A Nanobody Against a DUF503 Domain-Containing Protein

The target is a DUF503 domain-containing protein from an unclassified Candidatus Omnitrophota bacterium, and the binder is a nanobody. Residues are numbered sequentially along each chain as shown.

Target sequence: MFVGCLKADIFIPYSRSLKDKRRVIRRIKHKVRNNFNVSVAEKPSDKWQTCELSFVCVNYAKDFVDKTISSIEKFISLDRDVQLVGIKIDVI

Starting binder sequence: QVQLVESGGGLVQVGGSLRLSCVVSGSIRSLNLLGWYRQAPGKRREMVADITLSGSTDYAGSVKGRFTISRDNAKKTSYLQMNNVKPEDTGVYYCRLVNLRTYWGQGTQVTVSS

Backbone model:
Amino acid sequence: MFVGCLKADIFIPYSRSLKDKRRVIRRIKHKVRNNFNVSVAEKPSDKWQTCELSFVCVNYAKDFVDKTISSIEKFISLDRDVQLVGIKIDVI
Amino acid sequence: QVQLVESGGGLVQVGGSLRLSCVVSGSIRSLNLLGWYRQAPGKRREMVADITLSGSTDYAGSVKGRFTISRDNAKKTSYLQMNNVKPEDTGVYYCRLVNLRTYWGQGTQVTVSS
Repeated sequence: MFVGCLKADIFIPYSRSLKDKRRVIRRIKHKVRNNFNVSVAEKPSDKWQTCELSFVCVNYAKDFVDKTISSIEKFISLDRDVQLVGIKIDVI
Repeated sequence: QVQLVESGGGLVQVGGSLRLSCVVSGSIRSLNLLGWYRQAPGKRREMVADITLSGSTDYAGSVKGRFTISRDNAKKTSYLQMNNVKPEDTGVYYCRLVNLRTYWGQGTQVTVSS
């Protein structure tokens, strides 16, 4: 059994408020949950231009975990509202 | 201003190898998704390979096992190592960067001769 964890540090250059941040991050969480079988969590923060998102998946096939993690990173990298500024990947 | 400059193109014999480089310059904080696309005469530009910030790679089926993409974040550079080249690999190779928007290089010609 393999557990994959992706921690993404996200910058939201056009956010001007916590409301703007919530809108952008909610949209990203929704899209990821719709396209991937993962659990997603947002680190609590008062900053309106930054966000840390964590994604976790489990599978008996390591290749599936690896593909899921890389696909999420690529999906976020293509987004027009956010920049990835940090990534940490752990597979156990 | 962000600029992408490709180099390393040229003439290569069937079965040979060639290494392409793309240097990203300008005011940019991170290189999220770097990639290589190619266009043969009369055909659409097609994805060849890309590489994420963490180093995860994806390849077109036609080049998998023959081409390798890599990146050097300190030099703001991506590389495409082309091995065992075939006539169908002939075309203009474009560097691509995605970071909020898409940036393209001007392209470098690769010609595979028999």

Nothing here has been tested at the bench: the structures and the effects of every mutation are model-based predictions.

Mutant N32->Y + L33->K; the target binding is predicted to be greatly diminished relative to the starting design. Both residues sit in the binder's first loop (CDR1). N32 touches target S77 and L84 and hydrogen-bonds through its side chain to the backbone of L84, while L33 lies against K74 and L78. With the mutations, the model gives no placement of either residue that can be trusted. A lysine at 33 would bring positive charge near the target's K74, a plausible source of trouble, but the two mutations cannot be separated here. The starting design remains the best design so far.

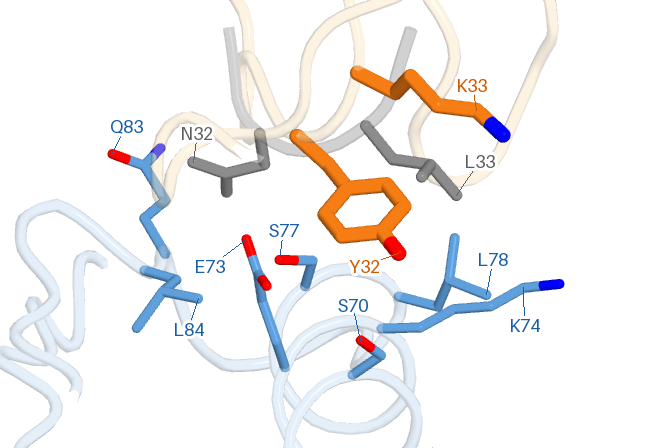
Close-up of N32->Y + L33->K, old side chains gray and new ones orange, with target residues including K74, S77, L78 and L84 in blue. Dashes in these pictures mark polar contacts in a single prediction; the description keeps to bonds found in a majority of the models.

In the S54->K + V98->Y variant, recognition of the target is predicted to be poorer than in the best design so far. S54, in the second loop (CDR2), hydrogen-bonds to target E73 through both backbone and side chain and touches I87. K54 keeps only the backbone bond and leans on I87 and I89. In the third loop (CDR3), V98 touches L78; Y98 reaches S77 as well and bonds to the backbone of L78. Elsewhere, binder L53 loses L84 and S30 gains V85. The added contacts do not explain the decline, and the pair leaves its source open. The mutations are not kept.

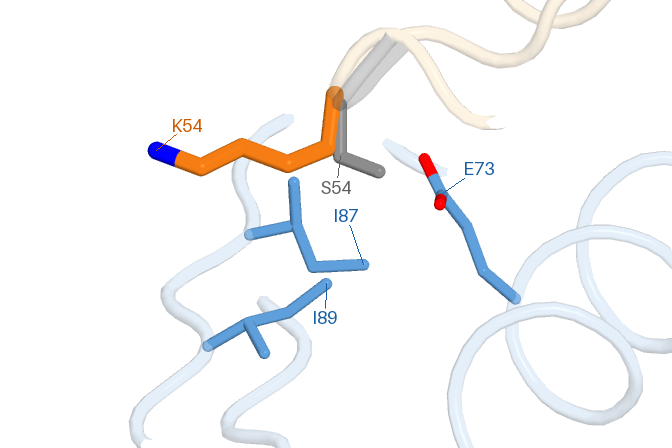
Close-up of S54->K with target residues E73, I87 and I89.

The S54->G variant is set against the best design so far, and its binding to the target is predicted to be inferior. Glycine has no side chain, so the side-chain hydrogen bond to target E73 and the contact with I87 both disappear, while the backbone bond to E73 survives. This single mutation suggests that the small hydroxyl of serine contributes something the backbone alone does not. S54 stays.

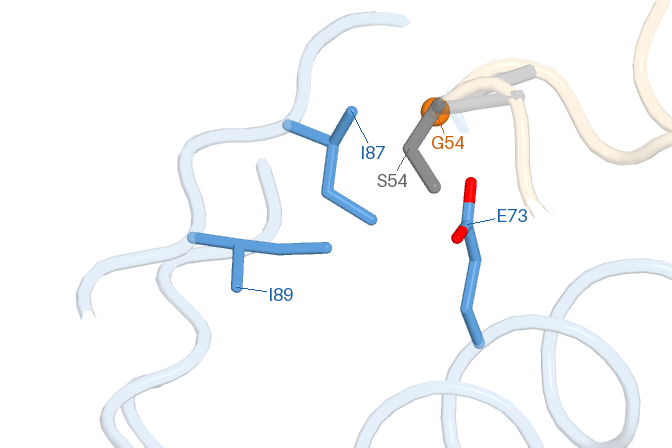
Close-up of S54->G with target residues E73, I87 and I89.

Per the predictions, L33->I + L100->A appears to compromise binding severely compared with the best design so far. L33 covers target K74 and L78; L100, in CDR3, touches P13, D81, V82 and Q83. Neither replacement is placed reliably, so no new contacts can be described. Alanine is much smaller than leucine and probably fills less of the space beside P13 and V82, but isoleucine could share the blame. Both leucines are retained.

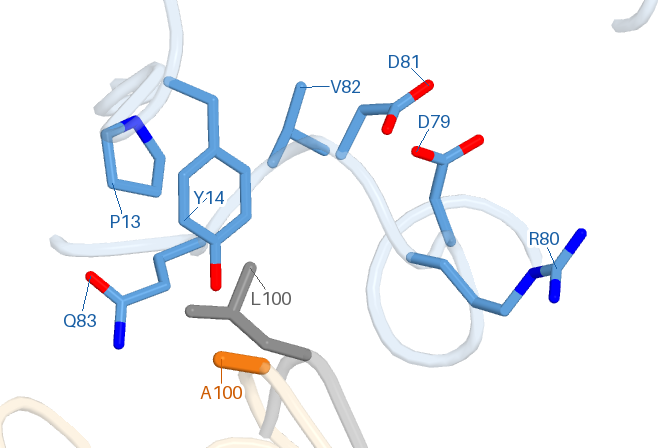
Close-up of L100->A, laid onto the earlier design's pose, with target residues including P13, D81, V82 and Q83.

Note on L100->G: predicted binding goes far down from the best design so far. Here position 100 changes alone. The leucine's contacts with target P13, D81, V82 and Q83 have no dependable counterpart in the variant. Removing this one greasy side chain is therefore enough for a large predicted loss, probably because it supplies much of the nonpolar contact at this edge of the interface. L100 is kept.

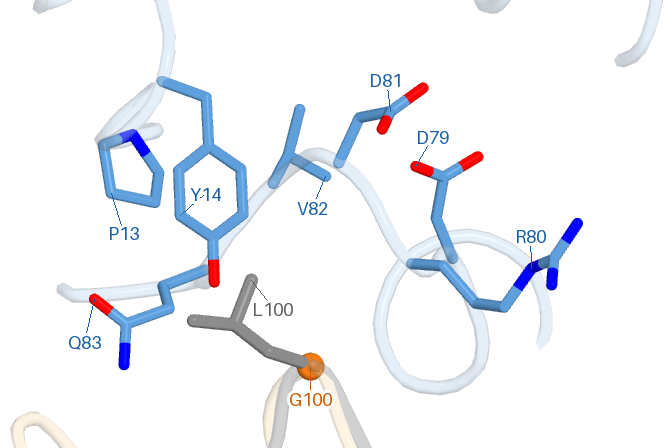
Close-up of L100->G, laid onto the earlier design's pose, with target residues including P13, D81, V82 and Q83.

Mutant S54->H; the target binding is predicted to be greatly diminished against the best design so far. H54 retains the backbone bond to target E73 but loses the side-chain bond, and it touches I89 instead of I87. Neighbors shift too: binder L53 loses L84, and L100 loses D81. The bulkier ring is a likely cause, since it does not replace what serine does at E73. S54 remains in place.

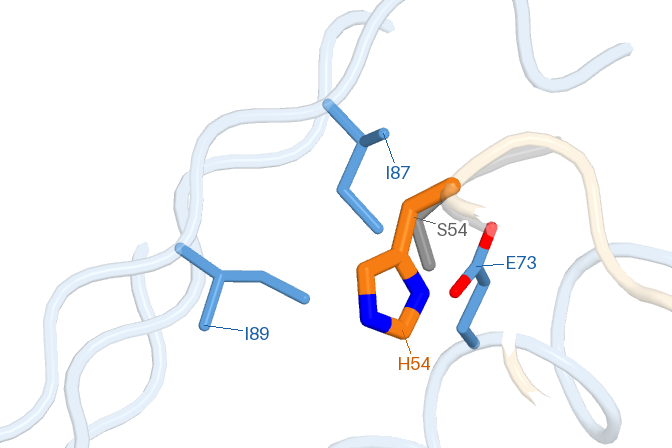
Close-up of S54->H with target residues E73, I87 and I89.

In the L33->G variant, recognition of the target is predicted to be much poorer than in the best design so far. L33 rests on L78 and on K74 of the target, and G33 makes no lasting contact at all. Binder S30 picks up V85, which does not compensate. The simplest inference is that the interface needs a nonpolar side chain here to cover L78. L33 stays.

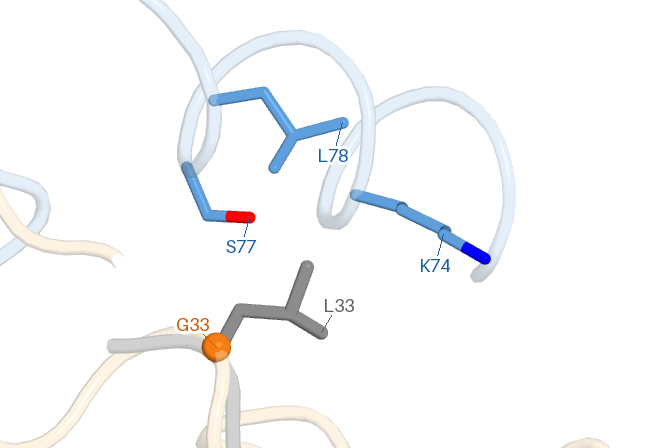
Close-up of L33->G with target residues K74, S77 and L78.

The T102->D variant is set against the best design so far, and its binding to the target is predicted to be superior. T102, late in CDR3, has no stable partner on the target. D102 forms a salt bridge with target R80, a natural match of negative with positive charge and the likeliest reason for the gain. Binder S30 also gains V85, and L53 gains G86. D102 is carried forward, and this variant becomes the best design so far.

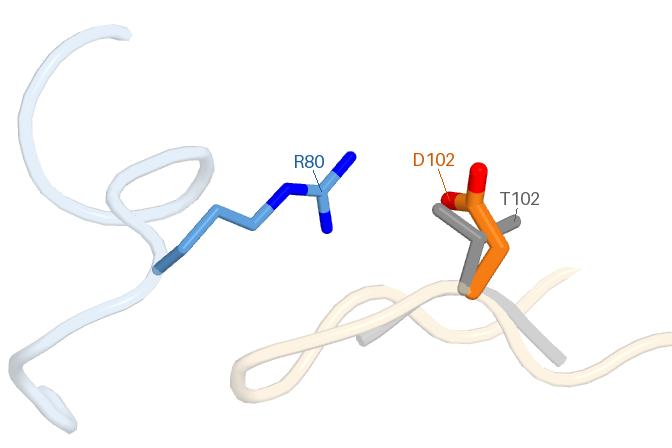
Close-up of T102->D with target residue R80.

Per the predictions, V98->S + N99->Q appears to boost binding over the best design so far. The contacts do not show why. V98 covers target L78, whereas S98 only grazes S77 and L78. Q99 still touches Q83 but lacks the hydrogen bond that N99 makes to it. Binder R29 loses F11 and V85, and S30 loses its bond to the backbone of L84. Nor can the credit be divided between the two mutations. Both are carried forward in the new best design so far.

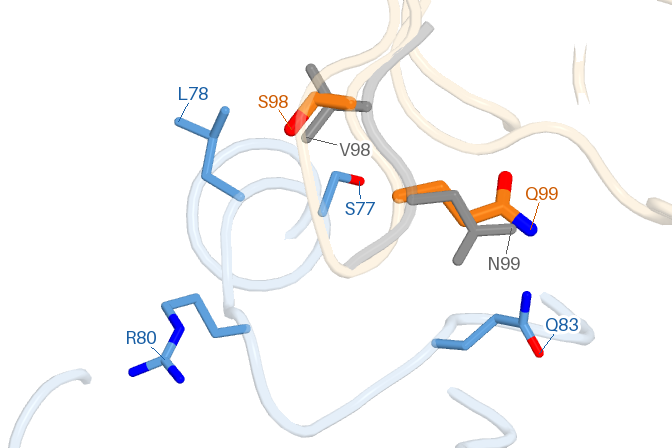
Close-up of V98->S + N99->Q with target residues S77, L78, R80 and Q83.

Note on S30->V: predicted binding goes up from the best design so far. S30, in CDR1, makes only marginal contact with target L84 and V85; V30 settles firmly against V85. Matching a nonpolar side chain to a nonpolar neighbor plausibly helps. Other contacts appear as well: binder L53 meets I87, S98 hydrogen-bonds to the backbone of S77, and Q99 bonds to Q83. V30 is carried forward, giving a new best design so far.

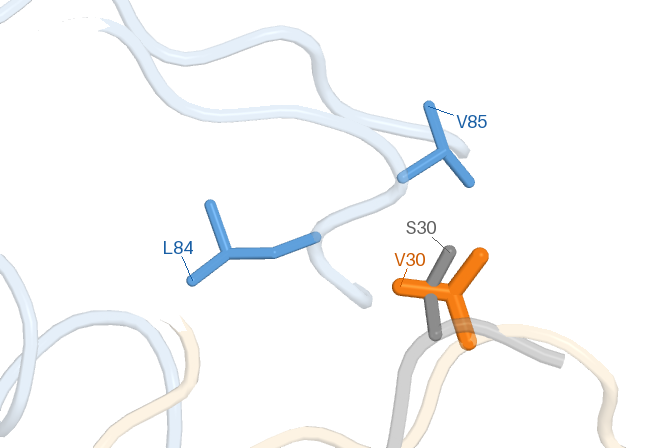
Close-up of S30->V with target residues L84 and V85.

Mutant Q99->H; the target binding is predicted to be diminished relative to the best design so far. H99 still touches target Q83 but no longer hydrogen-bonds to it. Losing that bond may account for the decline, though only tentatively, because Q99 itself entered the design without it. Q99 is kept.

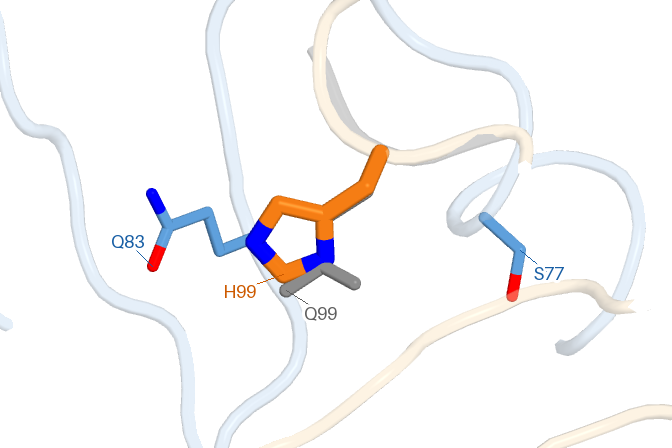
Close-up of Q99->H with target residues S77 and Q83.

In the N32->F + D58->Y variant, recognition of the target is predicted to be much poorer than in the best design so far. N32 touches target L84 and bonds to its backbone; D58, in CDR2, forms salt bridges with K67 and K74. The model offers no trustworthy position for either new residue. Phenylalanine's side chain cannot hydrogen-bond as asparagine's does, and tyrosine lacks aspartate's negative charge, so either change could be costly. Neither is adopted.

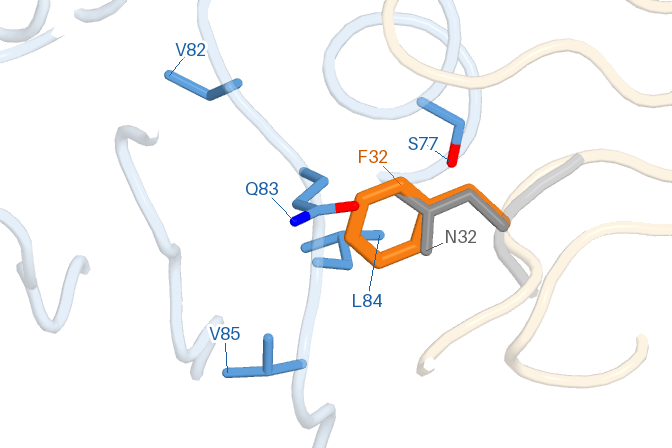
Close-up of N32->F, laid onto the earlier design's pose, with target residues including S77, L84 and V85.

The L33->Y variant is set against the best design so far, and its binding to the target is predicted to be inferior. Y33 keeps both of leucine's neighbors, target K74 and L78, while binder S98 loses its bond to the backbone of S77. Tyrosine's greater size may disturb the surroundings, but the contacts at position 33 do not themselves explain the result. L33 stays.

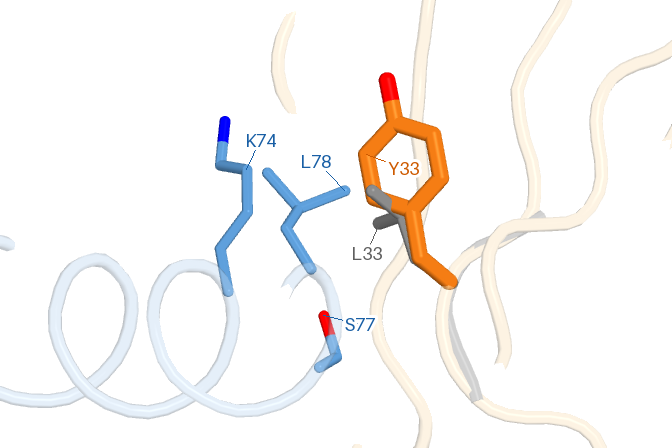
Close-up of L33->Y with target residues K74, S77 and L78.

Per the predictions, L100->R appears to compromise binding compared with the best design so far. R100 actually touches more of the target: P13, D81, V82 and Q83 as before, plus Y14 and R80, with a hydrogen bond to Y14. Binder S98, however, loses its bond to S77. Placing a positive charge beside R80 is a plausible cost that the extra contacts do not repay. L100 is retained.

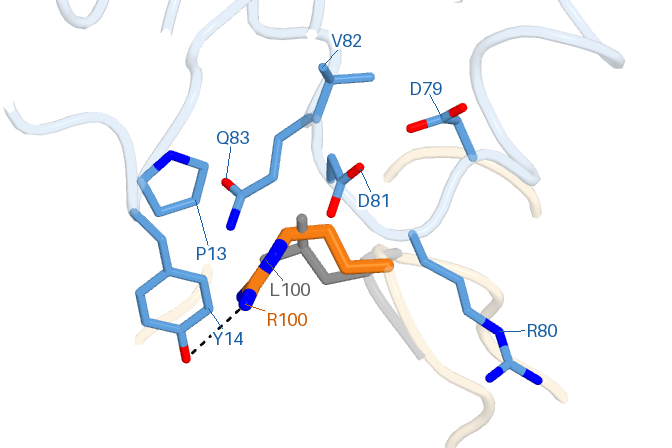
Close-up of L100->R with target residues including P13, Y14, R80, D81 and V82.

Note on S54->N: predicted binding goes far down from the best design so far. N54 keeps the backbone bond to target E73, loses the side-chain bond, and lies against I87 and I89. Binder S98 and Q99 lose their bonds to S77 and Q83, while V30 gains a backbone bond to Q83. A polar amide against two isoleucines is probably a poor exchange for serine's bond to E73. S54 stays.

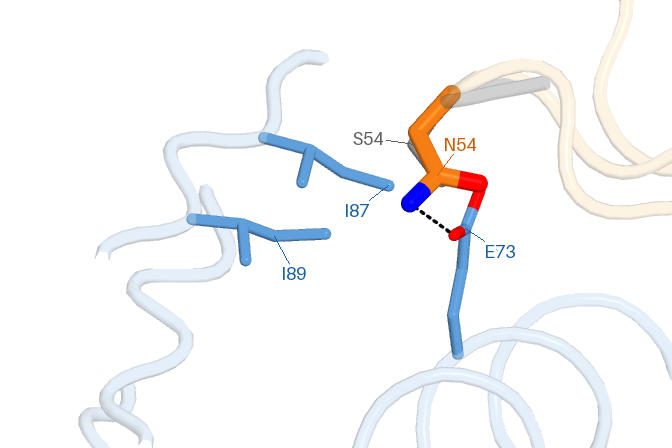
Close-up of S54->N with target residues E73, I87 and I89.

Mutant N32->F; the target binding is predicted to be greatly diminished against the best design so far. Once more the model yields no reliable placement for F32, so only the loss can be discussed: asparagine's contact with target L84 and its bond to that residue's backbone. The larger, nonpolar ring cannot make such a bond. Alone, this mutation suffices for a large predicted loss, which leaves the separate effect of D58->Y unknown. N32 is kept.

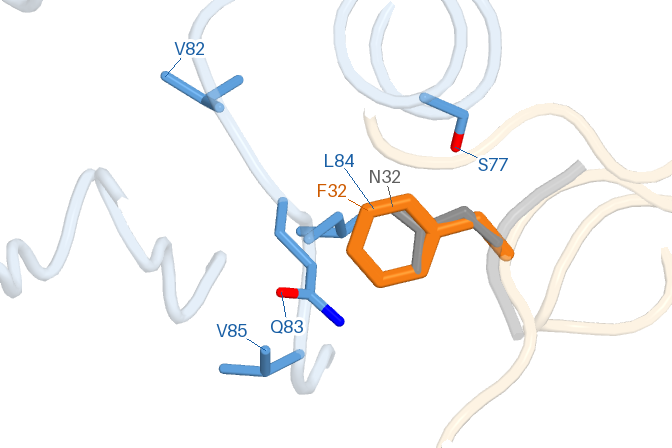
Close-up of N32->F with target residues including S77, L84 and V85.

In the S54->K variant, recognition of the target is predicted to be much poorer than in the best design so far. K54 keeps the backbone bond to target E73, but its side chain lies against I87 and I89 and forms no salt bridge with E73, despite the opposite charges. Binder S98 also loses S77. A charged side chain beside isoleucines, without its ionic partner, is a likely liability. S54 is retained.

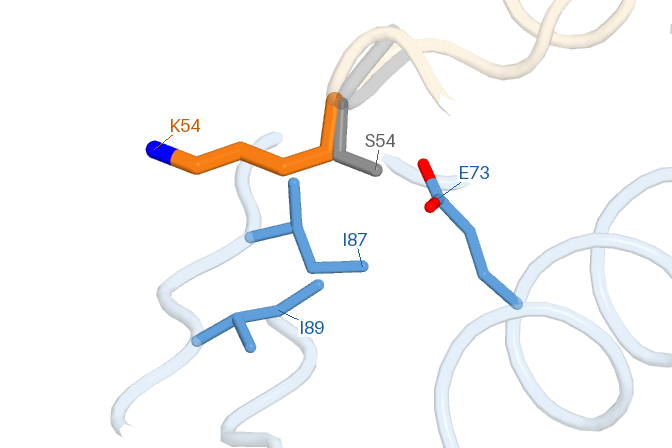
Close-up of S54->K with target residues E73, I87 and I89.

The overall best is therefore the design carrying S30->V, V98->S, N99->Q and T102->D, which is predicted to bind far better than the starting design.

Final binder sequence: QVQLVESGGGLVQVGGSLRLSCVVSGSIRVLNLLGWYRQAPGKRREMVADITLSGSTDYAGSVKGRFTISRDNAKKTSYLQMNNVKPEDTGVYYCRLSQLRDYWGQGTQVTVSS

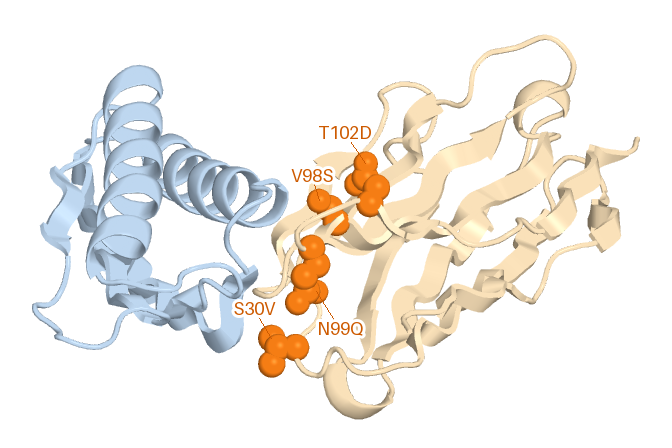
The whole final complex, target pale blue and binder pale orange, with the side chains that differ from the start shown as orange spheres.

Taken together, the predictions favor a binder that meets this target with nonpolar side chains at a few points and well-matched polar or charged groups around them. Position 33 favors leucine, set against L78 and K74: glycine and tyrosine both do worse alone, while isoleucine and lysine were tried only alongside other mutations. Position 100 also favors leucine, near P13 and V82. Glycine is too little, and arginine does worse despite touching more, so contact count is a poor guide by itself.

Position 54 favors serine, small and able to hydrogen-bond to E73 through its side chain. Glycine, histidine, asparagine and lysine all lose that bond, and all are predicted to be worse. Position 32 favors asparagine, bonded to the backbone of L84; phenylalanine is to be avoided, and tyrosine is doubtful, having been tested only with L33->K.

Charge should complement the target's basic residues. D102 pairs with R80, while D50 pairs with K74 and D58 with K67 and K74, though D50 was never varied and D58 only together with N32. Valine at 30 suits V85. Serine at 98 and glutamine at 99 are favored as a pair, for reasons the contacts leave unclear, and histidine at 99 is predicted to be a step back.